# Reading a Designed Interface, Swap by Swap

The target is a DUF4157 domain-containing protein from an unclassified Acidobacteriota.

Target sequence: MSLLKSFLPSIAPKVQGWIEEQRAKHIGGARVLTDGEHERLAGYFPDAALTAARVKTVQRIENPPFLEGLLKQAAFFGIRVQFDFNGVSGITFVDCILVKEKAPSADLLFHEMVHVEQYRQLGTEGFVQAYVRGMVDGGLVYERIPLEAIASEMTARFAAGEKFNVADELAASLRARGYLQDDNTGRQGKC

Starting binder, 65 residues: QEIEIVVTPDNAEALAELALLFLIALFMFPPEDGRSREERRRIQAAVRRVLEEIERVMEEQEEEQ

This is the structural model for those sequences.
Amino acid sequence: MSLLKSFLPSIAPKVQGWIEEQRAKHIGGARVLTDGEHERLAGYFPDAALTAARVKTVQRIENPPFLEGLLKQAAFFGIRVQFDFNGVSGITFVDCILVKEKAPSADLLFHEMVHVEQYRQLGTEGFVQAYVRGMVDGGLVYERIPLEAIASEMTARFAAGEKFNVADELAASLRARGYLQDDNTGRQGKC
Amino acid sequence: QEIEIVVTPDNAEALAELALLFLIALFMFPPEDGRSREERRRIQAAVRRVLEEIERVMEEQEEEQ
């Protein structure tokens, strides 16, 4: 897997650009959380995160623009892949959550809100770097991507009725993985 | 649905970028239900196998150089 890491500098900016473009496209048409959604998630997330979050119901979630060109290139090499992303339930672009249903399930909304808080703690560039490096380090398995594993575990706890502070536990987990650093303390041999 | 790919030294780098971006998209677009989730896992596993073959081809090229 070490050789695949050499591609991360070329692919990470494309992923980040896609996220930022989609956020910019949809944020103006997105709503705040309803009072009921806010109340259900209160106590799990910082009030700032809940207040900043936006939700937009869309008919179709668009394929990433880089994918269409790459699929044409793949066809030139004899690779036949046909896939339509329209079957997804939701996706998060920073603070903008796109969903297919007007009333998303509490579990879906919770999962996407964990991503909102991950974006808040890491920044968009930090989120993308953690995501793509985690993907390669985890052997290209969804369940081993730390950002997704954290969101899935916390969603399962939420669904089971457990009470916990997402921001505190997320910060601890991200520090333990080296994705989130306290400014100057991470360097050695320089004193 | 299986992906059938011929990986060569000439196409390995281009296919790596494609497959990585495609896999990222598959991961970031979570499926709605259990049937879709299983289909997605099969596609993800196929893409992973392609990336493993690409890495093998690239490693062989480094040994030859």

Every structure and every binding effect below is computed, not measured, so treat each as a prediction.

## Helix 1 beside Phe7 and Ile11

Glu17Ile/Glu62Ala, the first mutant, is predicted to weaken binding relative to the starting design, which stays the current lead. In that lead, Glu17 sits on the binder's helix 1 and forms a salt bridge with the target's Lys14. Ile17 gives this up and rests against the target's Phe7 and Ile11 instead. On helix 2, Glu62 lies against the target's Leu3, and Ala62 is too short to keep a lasting contact there. Binder residue Met58 also lets go of Leu3. Losing the charge pair with Lys14 probably costs more than the new greasy contacts return, though the two swaps are not separated.

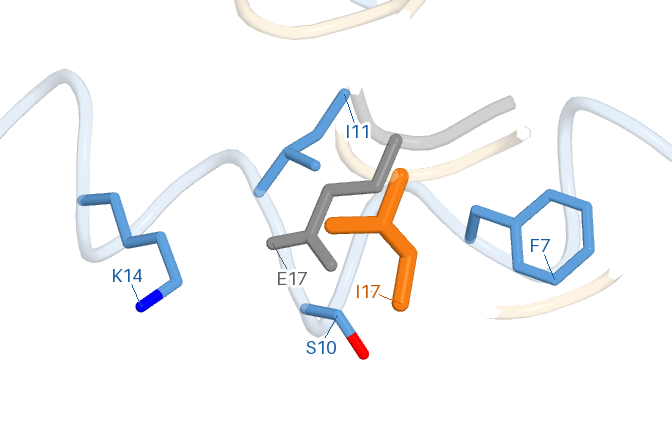
Close-up of Glu17Ile with target residues Phe7, Ser10, Ile11 and Lys14; the old side chain is gray, the new one orange and the target blue. These views use one predicted model apiece and draw its polar contacts as dashes; the discussion ignores those that don't recur across predictions.

The mutant Glu4Arg/Leu20Lys/Ile43Gln shows a large predicted loss, and the current lead is kept. Leu20, on helix 1, nestles against the target's Phe7 and Ile11. Ile43, on helix 2, only grazes the target's Phe83, and Glu4, in the N-terminal loop, has no stable partner. The model of this mutant is too uncertain to read new contacts from. A plausible reason for the loss is the charge that Lys20 brings to a hydrophobic patch, but any of the three swaps may contribute.

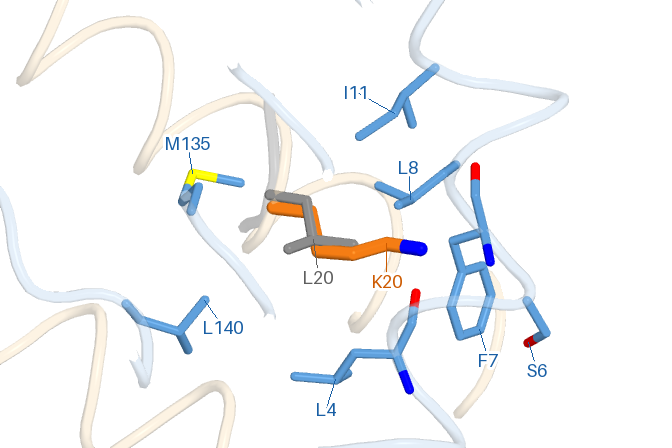
Close-up of Leu20Lys, laid onto the earlier design's pose, with target residues Leu4, Ser6, Phe7, Leu8, Ile11, Met135 and Leu140.

## The loop between the helices

Next comes Leu21Thr/Phe22Leu/Pro30Arg, for which predicted binding is improved; it becomes the current lead. On helix 1, Thr21 keeps only Leu70 of the four target residues that Leu21 touched, losing Ile11, Lys14 and Phe66. Leu22 keeps Leu67, gains Leu70, and leaves Val81 and Phe83.

The loop changes most. Pro30 has only slight contact with the target's Val88, Ser89 and Gly90. Arg30 forms salt bridges with the target's Glu112 and Glu148, hydrogen-bonds to His111, His115 and Tyr142, and lies against Gly90, Leu108 and His111. Its backbone also bonds to Ser89 and Gly90. A positive side chain suits a site with two glutamates, which likely helps, although the helix swaps came along with it.

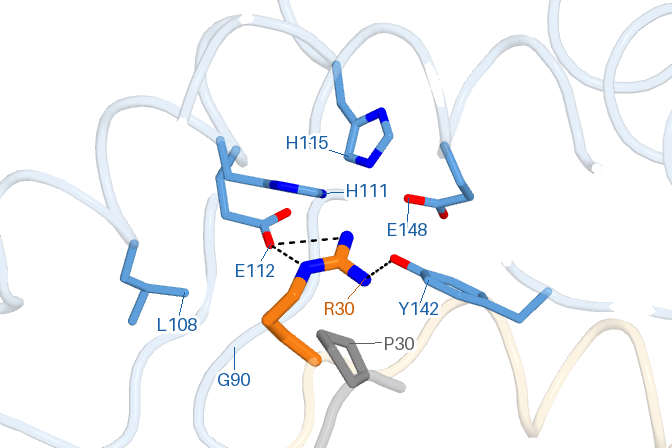
Close-up of Pro30Arg with target residues Gly90, Leu108, His111, Glu112, His115, Tyr142 and Glu148.

## Helix packing and the two N-termini

Ala16Leu/Leu18Phe/Glu55Leu far underperforms the current lead in silico and is not carried forward. On helix 2, the side chain of Glu55 hydrogen-bonds to the target backbone at Met1, Ser2 and Leu3. Leu55 cannot form such bonds and keeps only greasy contact with Leu3 and Leu4. On helix 1, Leu16 adds Leu4 to Ala16's contact with Phe7, while Phe18 trades Ala74 for Leu70. Nearby, the binder's Leu20 loses Phe7 and its Leu51 loses Leu4. The missing hydrogen bonds offer a likely partial reason, but the three swaps cannot be told apart.

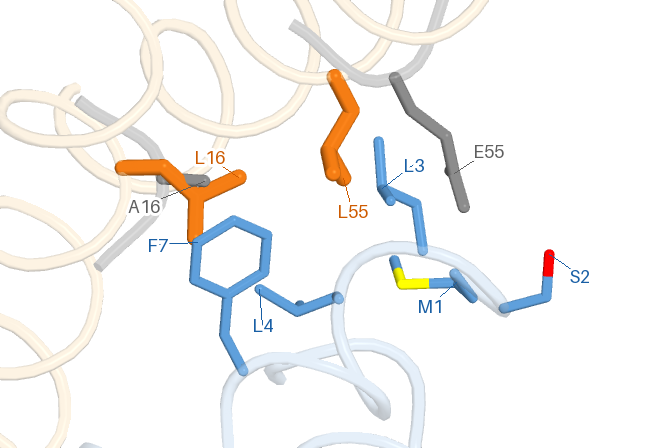
Close-up of Glu55Leu and Ala16Leu with target residues Met1, Ser2, Leu3, Leu4 and Phe7.

With Gln1His/Leu15Phe there is a large predicted loss of binding, so the lead does not change. Gln1, at the start of the binder, uses its side chain to hydrogen-bond to the backbone of the target's Gln82; His1 has no lasting contact. On helix 1, Leu15 hardly meets the target's Ile79, whereas Phe15 lies against Phe77. Two other binder residues even gain contacts: Leu22 with Leu71, and Val50 with Ile79. The lost hydrogen bond may matter, but the contacts do not explain so large a drop.

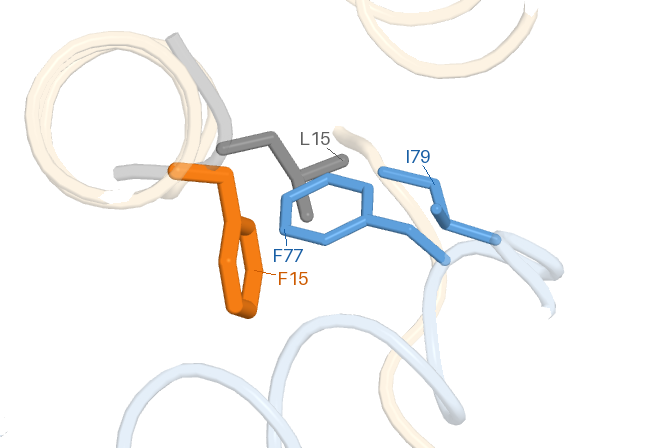
Close-up of Leu15Phe with target residues Phe77 and Ile79.

The mutant Ala16Val/Leu26Ile/Pro31Asp is also predicted to weaken binding greatly, and it is set aside. Val16 still touches the target's Phe7, but the binder's Leu20 loses both Leu4 and Phe7. Ile26, on helix 1, exchanges the target's Phe85 for Phe83. In the loop, Pro31's backbone hydrogen bond to Ser89 disappears, and Asp31 has only marginal contact with Gly87 and Ser89. Arg30 loses a backbone bond to Ser89 as well, while Glu32 gains hydrogen bonds to Ser89 and Ser105. One possible reason is size: in both mutants with a bulkier residue at position 16, Leu20 loses Phe7.

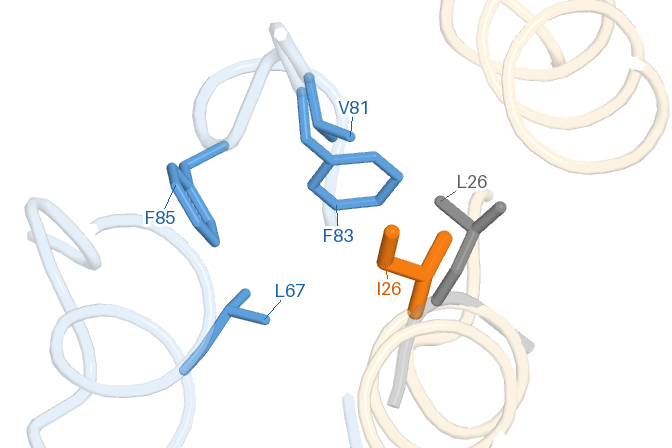
Close-up of Leu26Ile with target residues Leu67, Val81, Phe83 and Phe85.

Take Leu22Tyr/Glu32Asp next: predicted binding is reduced, and the current lead holds its place. Leu22 sits on helix 1 against the target's Leu67 and Leu70; Tyr22 leaves both for Phe83. Glu32, in the loop, pairs with the target's Gly87 backbone to backbone and forms a salt bridge with Lys100. Asp32 preserves both interactions and loses only its contact with Ser89. Tyrosine's extra size and polarity may suit the leucine patch poorly, though the Asp32 swap could contribute.

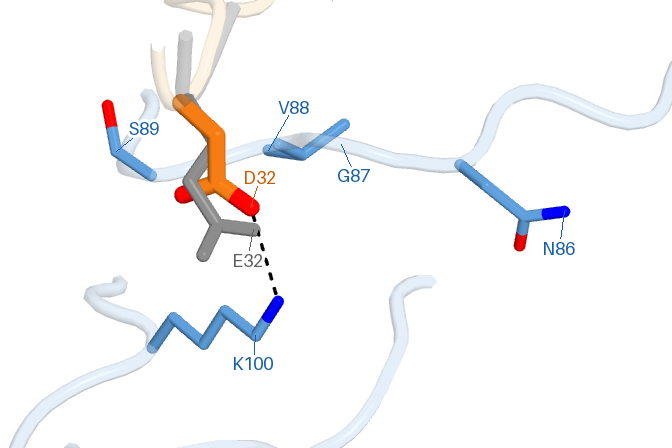
Close-up of Glu32Asp with target residues Asn86, Gly87, Val88, Ser89 and Lys100.

Ile5Val/Ile54Val outperforms the current lead in silico and replaces it. Ile5, in the N-terminal loop, rests against the target's Ile79; the smaller Val5 makes only light contact with Phe77. Position 54, on helix 2, has no stable target contact with either residue. The listed contacts do not account for this gain, and the pair cannot be split.

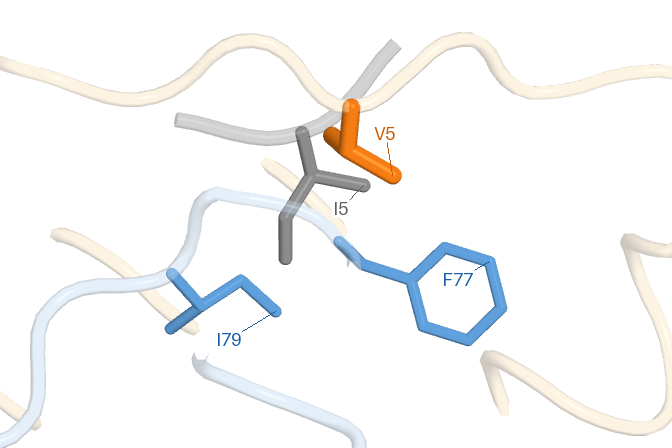
Close-up of Ile5Val with target residues Phe77 and Ile79.

For Leu15Asp/Met58Ile, the predicted loss is again large, and the mutant is dropped. Asp15 stays against the target's Phe77, where Leu15 was. On helix 2, Ile58 swaps the target's Phe7 for Leu3. Several binder side chains also lose contacts: Gln44 its hydrogen bond to the backbone of Tyr142, Glu55 its bond to the backbone of Ser2, and Glu59 its contact with Leu3. A negative charge facing an aromatic, hydrophobic residue is a likely problem, but Met58Ile may share the blame.

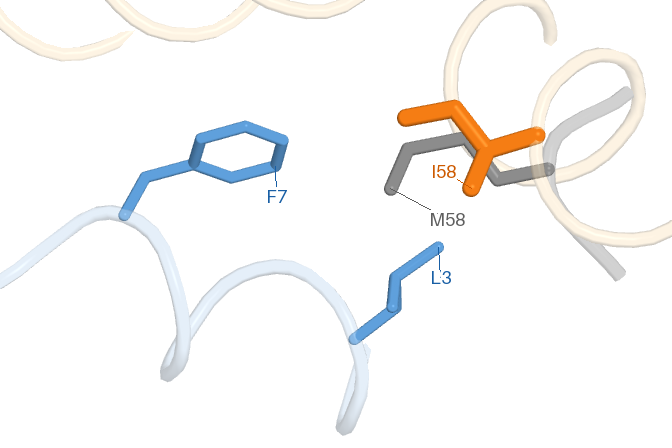
Close-up of Met58Ile with target residues Leu3 and Phe7.

## Phe27 and its neighbours

In Phe27Tyr/Arg42His, predicted binding is reduced, so nothing is carried forward. Phe27, near the end of helix 1, touches the target's Tyr131, Met135, Leu140, Tyr142 and Ile145. Tyr27 keeps them all and adds a side-chain hydrogen bond to the backbone of Leu140. Position 42, on helix 2, has no stable target contact before or after. Elsewhere, Arg30 loses a backbone bond to Ser89 and its contact with Gly90. Placing a polar hydroxyl in a mostly hydrophobic site may cost more than the new bond repays.

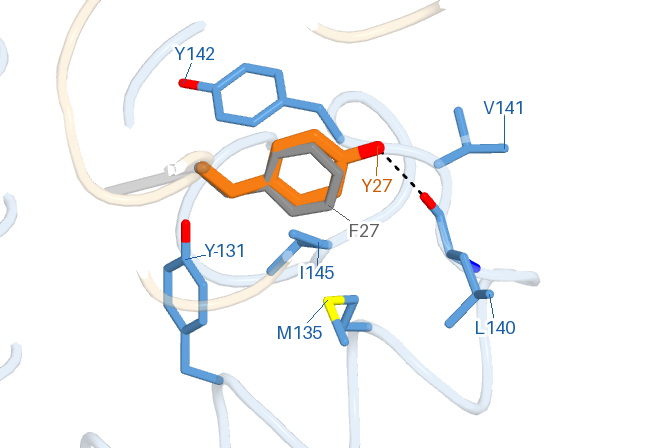
Close-up of Phe27Tyr with target residues Tyr131, Met135, Leu140, Val141, Tyr142 and Ile145.

Leu20Ile/Leu22Phe/Arg30Leu is predicted to bind less well than the current lead, which remains. On helix 1, Ile20 keeps the target's Phe7 and Ile11 and adds Leu4, while Phe22 keeps Leu71 and adds Val81. In the loop, Leu30 retains the backbone bonds to Ser89 and Gly90 and the contacts with Gly90, Leu108 and His111. It loses every side-chain hydrogen bond and both salt bridges, to Glu112 and Glu148. That loss of charge pairing is the likeliest reason, since the other two swaps gain contacts, but no mutant isolates it.

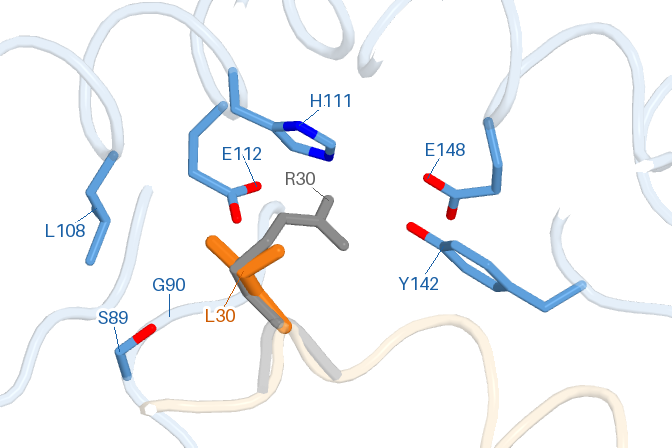
Close-up of Arg30Leu with target residues Ser89, Gly90, Leu108, His111, Glu112, Tyr142 and Glu148.

The mutant Phe27Tyr/Met28His/Phe29Met shows a predicted loss, and the lead stands. Tyr27 again bonds to the backbone of Leu140 but no longer rests against that residue's side chain. His28 keeps the target's Trp18 and Tyr131 and trades Ile19 for Ile91. Met29, in the loop, keeps Phe85 and Val88, gains Pro64, and loses Trp18, Ile61 and Ile91. On helix 2, Gln44 and Glu55 each lose a hydrogen bond to the target's backbone. The added polarity at positions 27 and 28 may be part of the cause; the three swaps remain entangled.

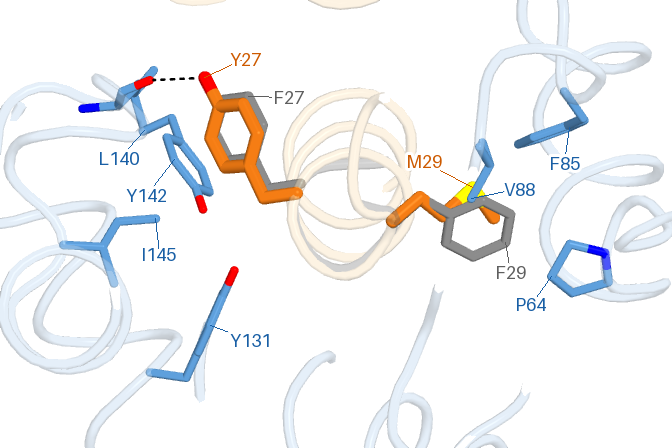
Close-up of Phe27Tyr and Phe29Met with target residues Pro64, Phe85, Val88, Tyr131, Leu140, Tyr142 and Ile145.

## The Phe77 edge and the target's first residues

Leu18Ile/Glu59Arg is predicted to strengthen binding and becomes the current lead. On helix 1, Ile18 keeps the target's Gln73 and Ala74 and trades Leu70 for Phe77. On helix 2, Arg59 keeps Glu59's contact with Leu3 and adds a side-chain hydrogen bond to the backbone of Met1. The binder's N-terminal loop also gains bonds, from Gln1 to Gln82, Glu2 to Arg80 and Glu4 to Gly78. Arginine's longer, hydrogen-bonding side chain may help, but the separate effects are unknown.

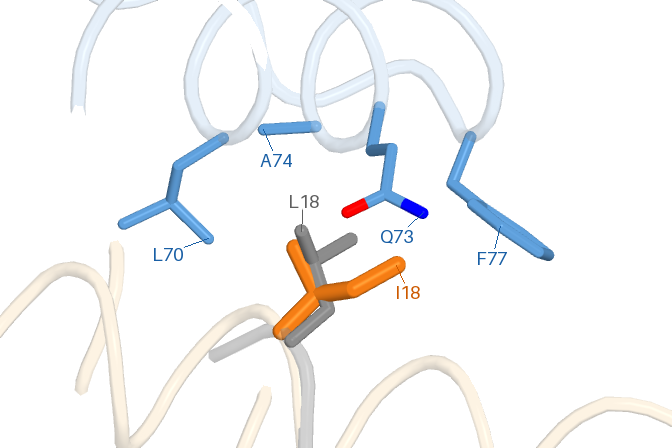
Close-up of Leu18Ile with target residues Leu70, Gln73, Ala74 and Phe77.

Ala14Gln/Glu55Asp underperforms in silico and is not kept. Gln14 touches the target's Phe77 just as Ala14 does. Asp55 keeps its hydrogen bond to the backbone of Leu3 but loses the one to Ser2's side chain, and it trades contact with Leu3 for Leu4. Phe27 also loses its backbone bond to Tyr131. Aspartate's shorter side chain is a reasonable explanation, with Ala14Gln an untested partner in the loss.

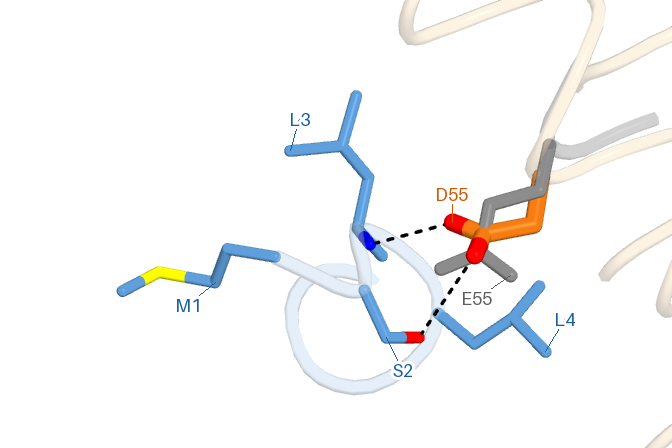
Close-up of Glu55Asp with target residues Met1, Ser2, Leu3 and Leu4.

With Glu4Asn/Phe29Met, predicted binding is essentially unchanged, and the current lead is retained. Asn4 keeps the backbone pairing with the target's Gly78, which does not rely on the side chain. Met29 keeps Leu67, Phe83, Phe85 and Val88 but loses Trp18, Ile61 and Ile91. New contacts elsewhere, including a salt bridge from the binder's Arg41 to Glu143, may offset that loss.

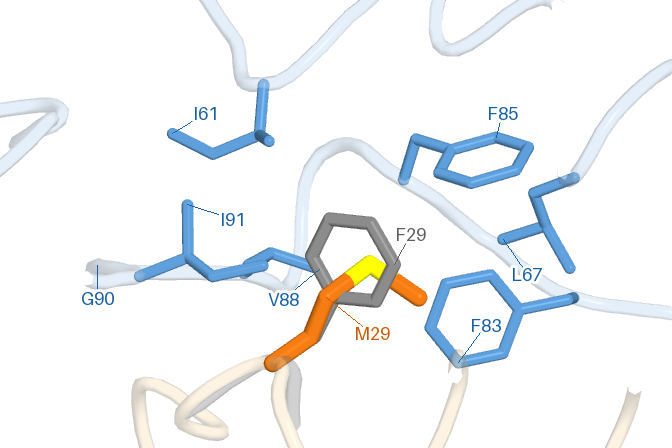
Close-up of Phe29Met with target residues Ile61, Leu67, Phe83, Phe85, Val88, Gly90 and Ile91.

The best design overall is therefore the Leu18Ile/Glu59Arg mutant, which also carries the swaps at positions 5, 21, 22, 30 and 54. Its predicted binding is far stronger than that of the starting design.

Final binder: QEIEVVVTPDNAEALAEIALTLLIALFMFRPEDGRSREERRRIQAAVRRVLEEVERVMREQEEEQ

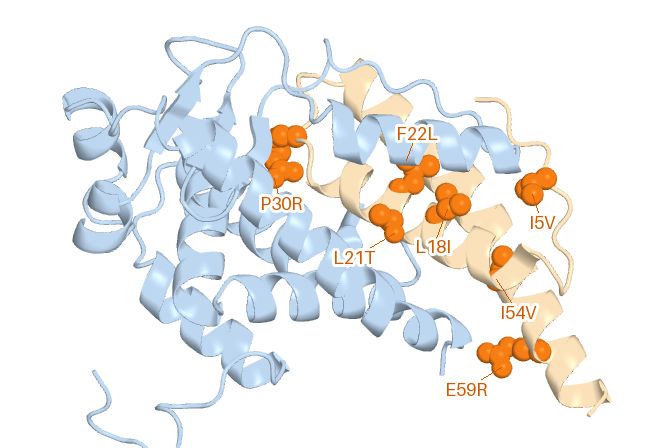
The whole final complex, with the target pale blue, the binder pale orange and the side chains that differ from the start shown as orange spheres.

## What this target wants from a binder

The predictions favor a hydrophobic helix 1. Leucine at 20 faces Phe7 and Ile11, and phenylalanine at 27 fills the site around Tyr131, Met135 and Ile145. Both mutants with Tyr27 lose predicted binding, always in company. Leucine also looks preferable at 22, where tyrosine and a return to phenylalanine both appear in weaker mutants. Small alanine seems best at 16, and leucine at 15, where both phenylalanine and aspartate accompany large losses.

Charge belongs at particular points. Arginine at 30 answers Glu112 and Glu148; it arrives with a gain, and its replacement by leucine comes with a loss. Glutamate at 55 reaches the target's first residues, and neither leucine nor aspartate matches it in the mutants tried. Glutamate at 17 and arginine at 59 are also favored, on thinner evidence. Position 29 tolerates methionine in one mutant, so its aromatic ring seems less critical.

What to avoid is charge against Phe7 or Phe77, extra bulk at 16, and giving up hydrogen bonds or salt bridges for greasy contact alone. Most of these swaps were tested in combination, so each lesson is a lead to test singly, not a settled rule.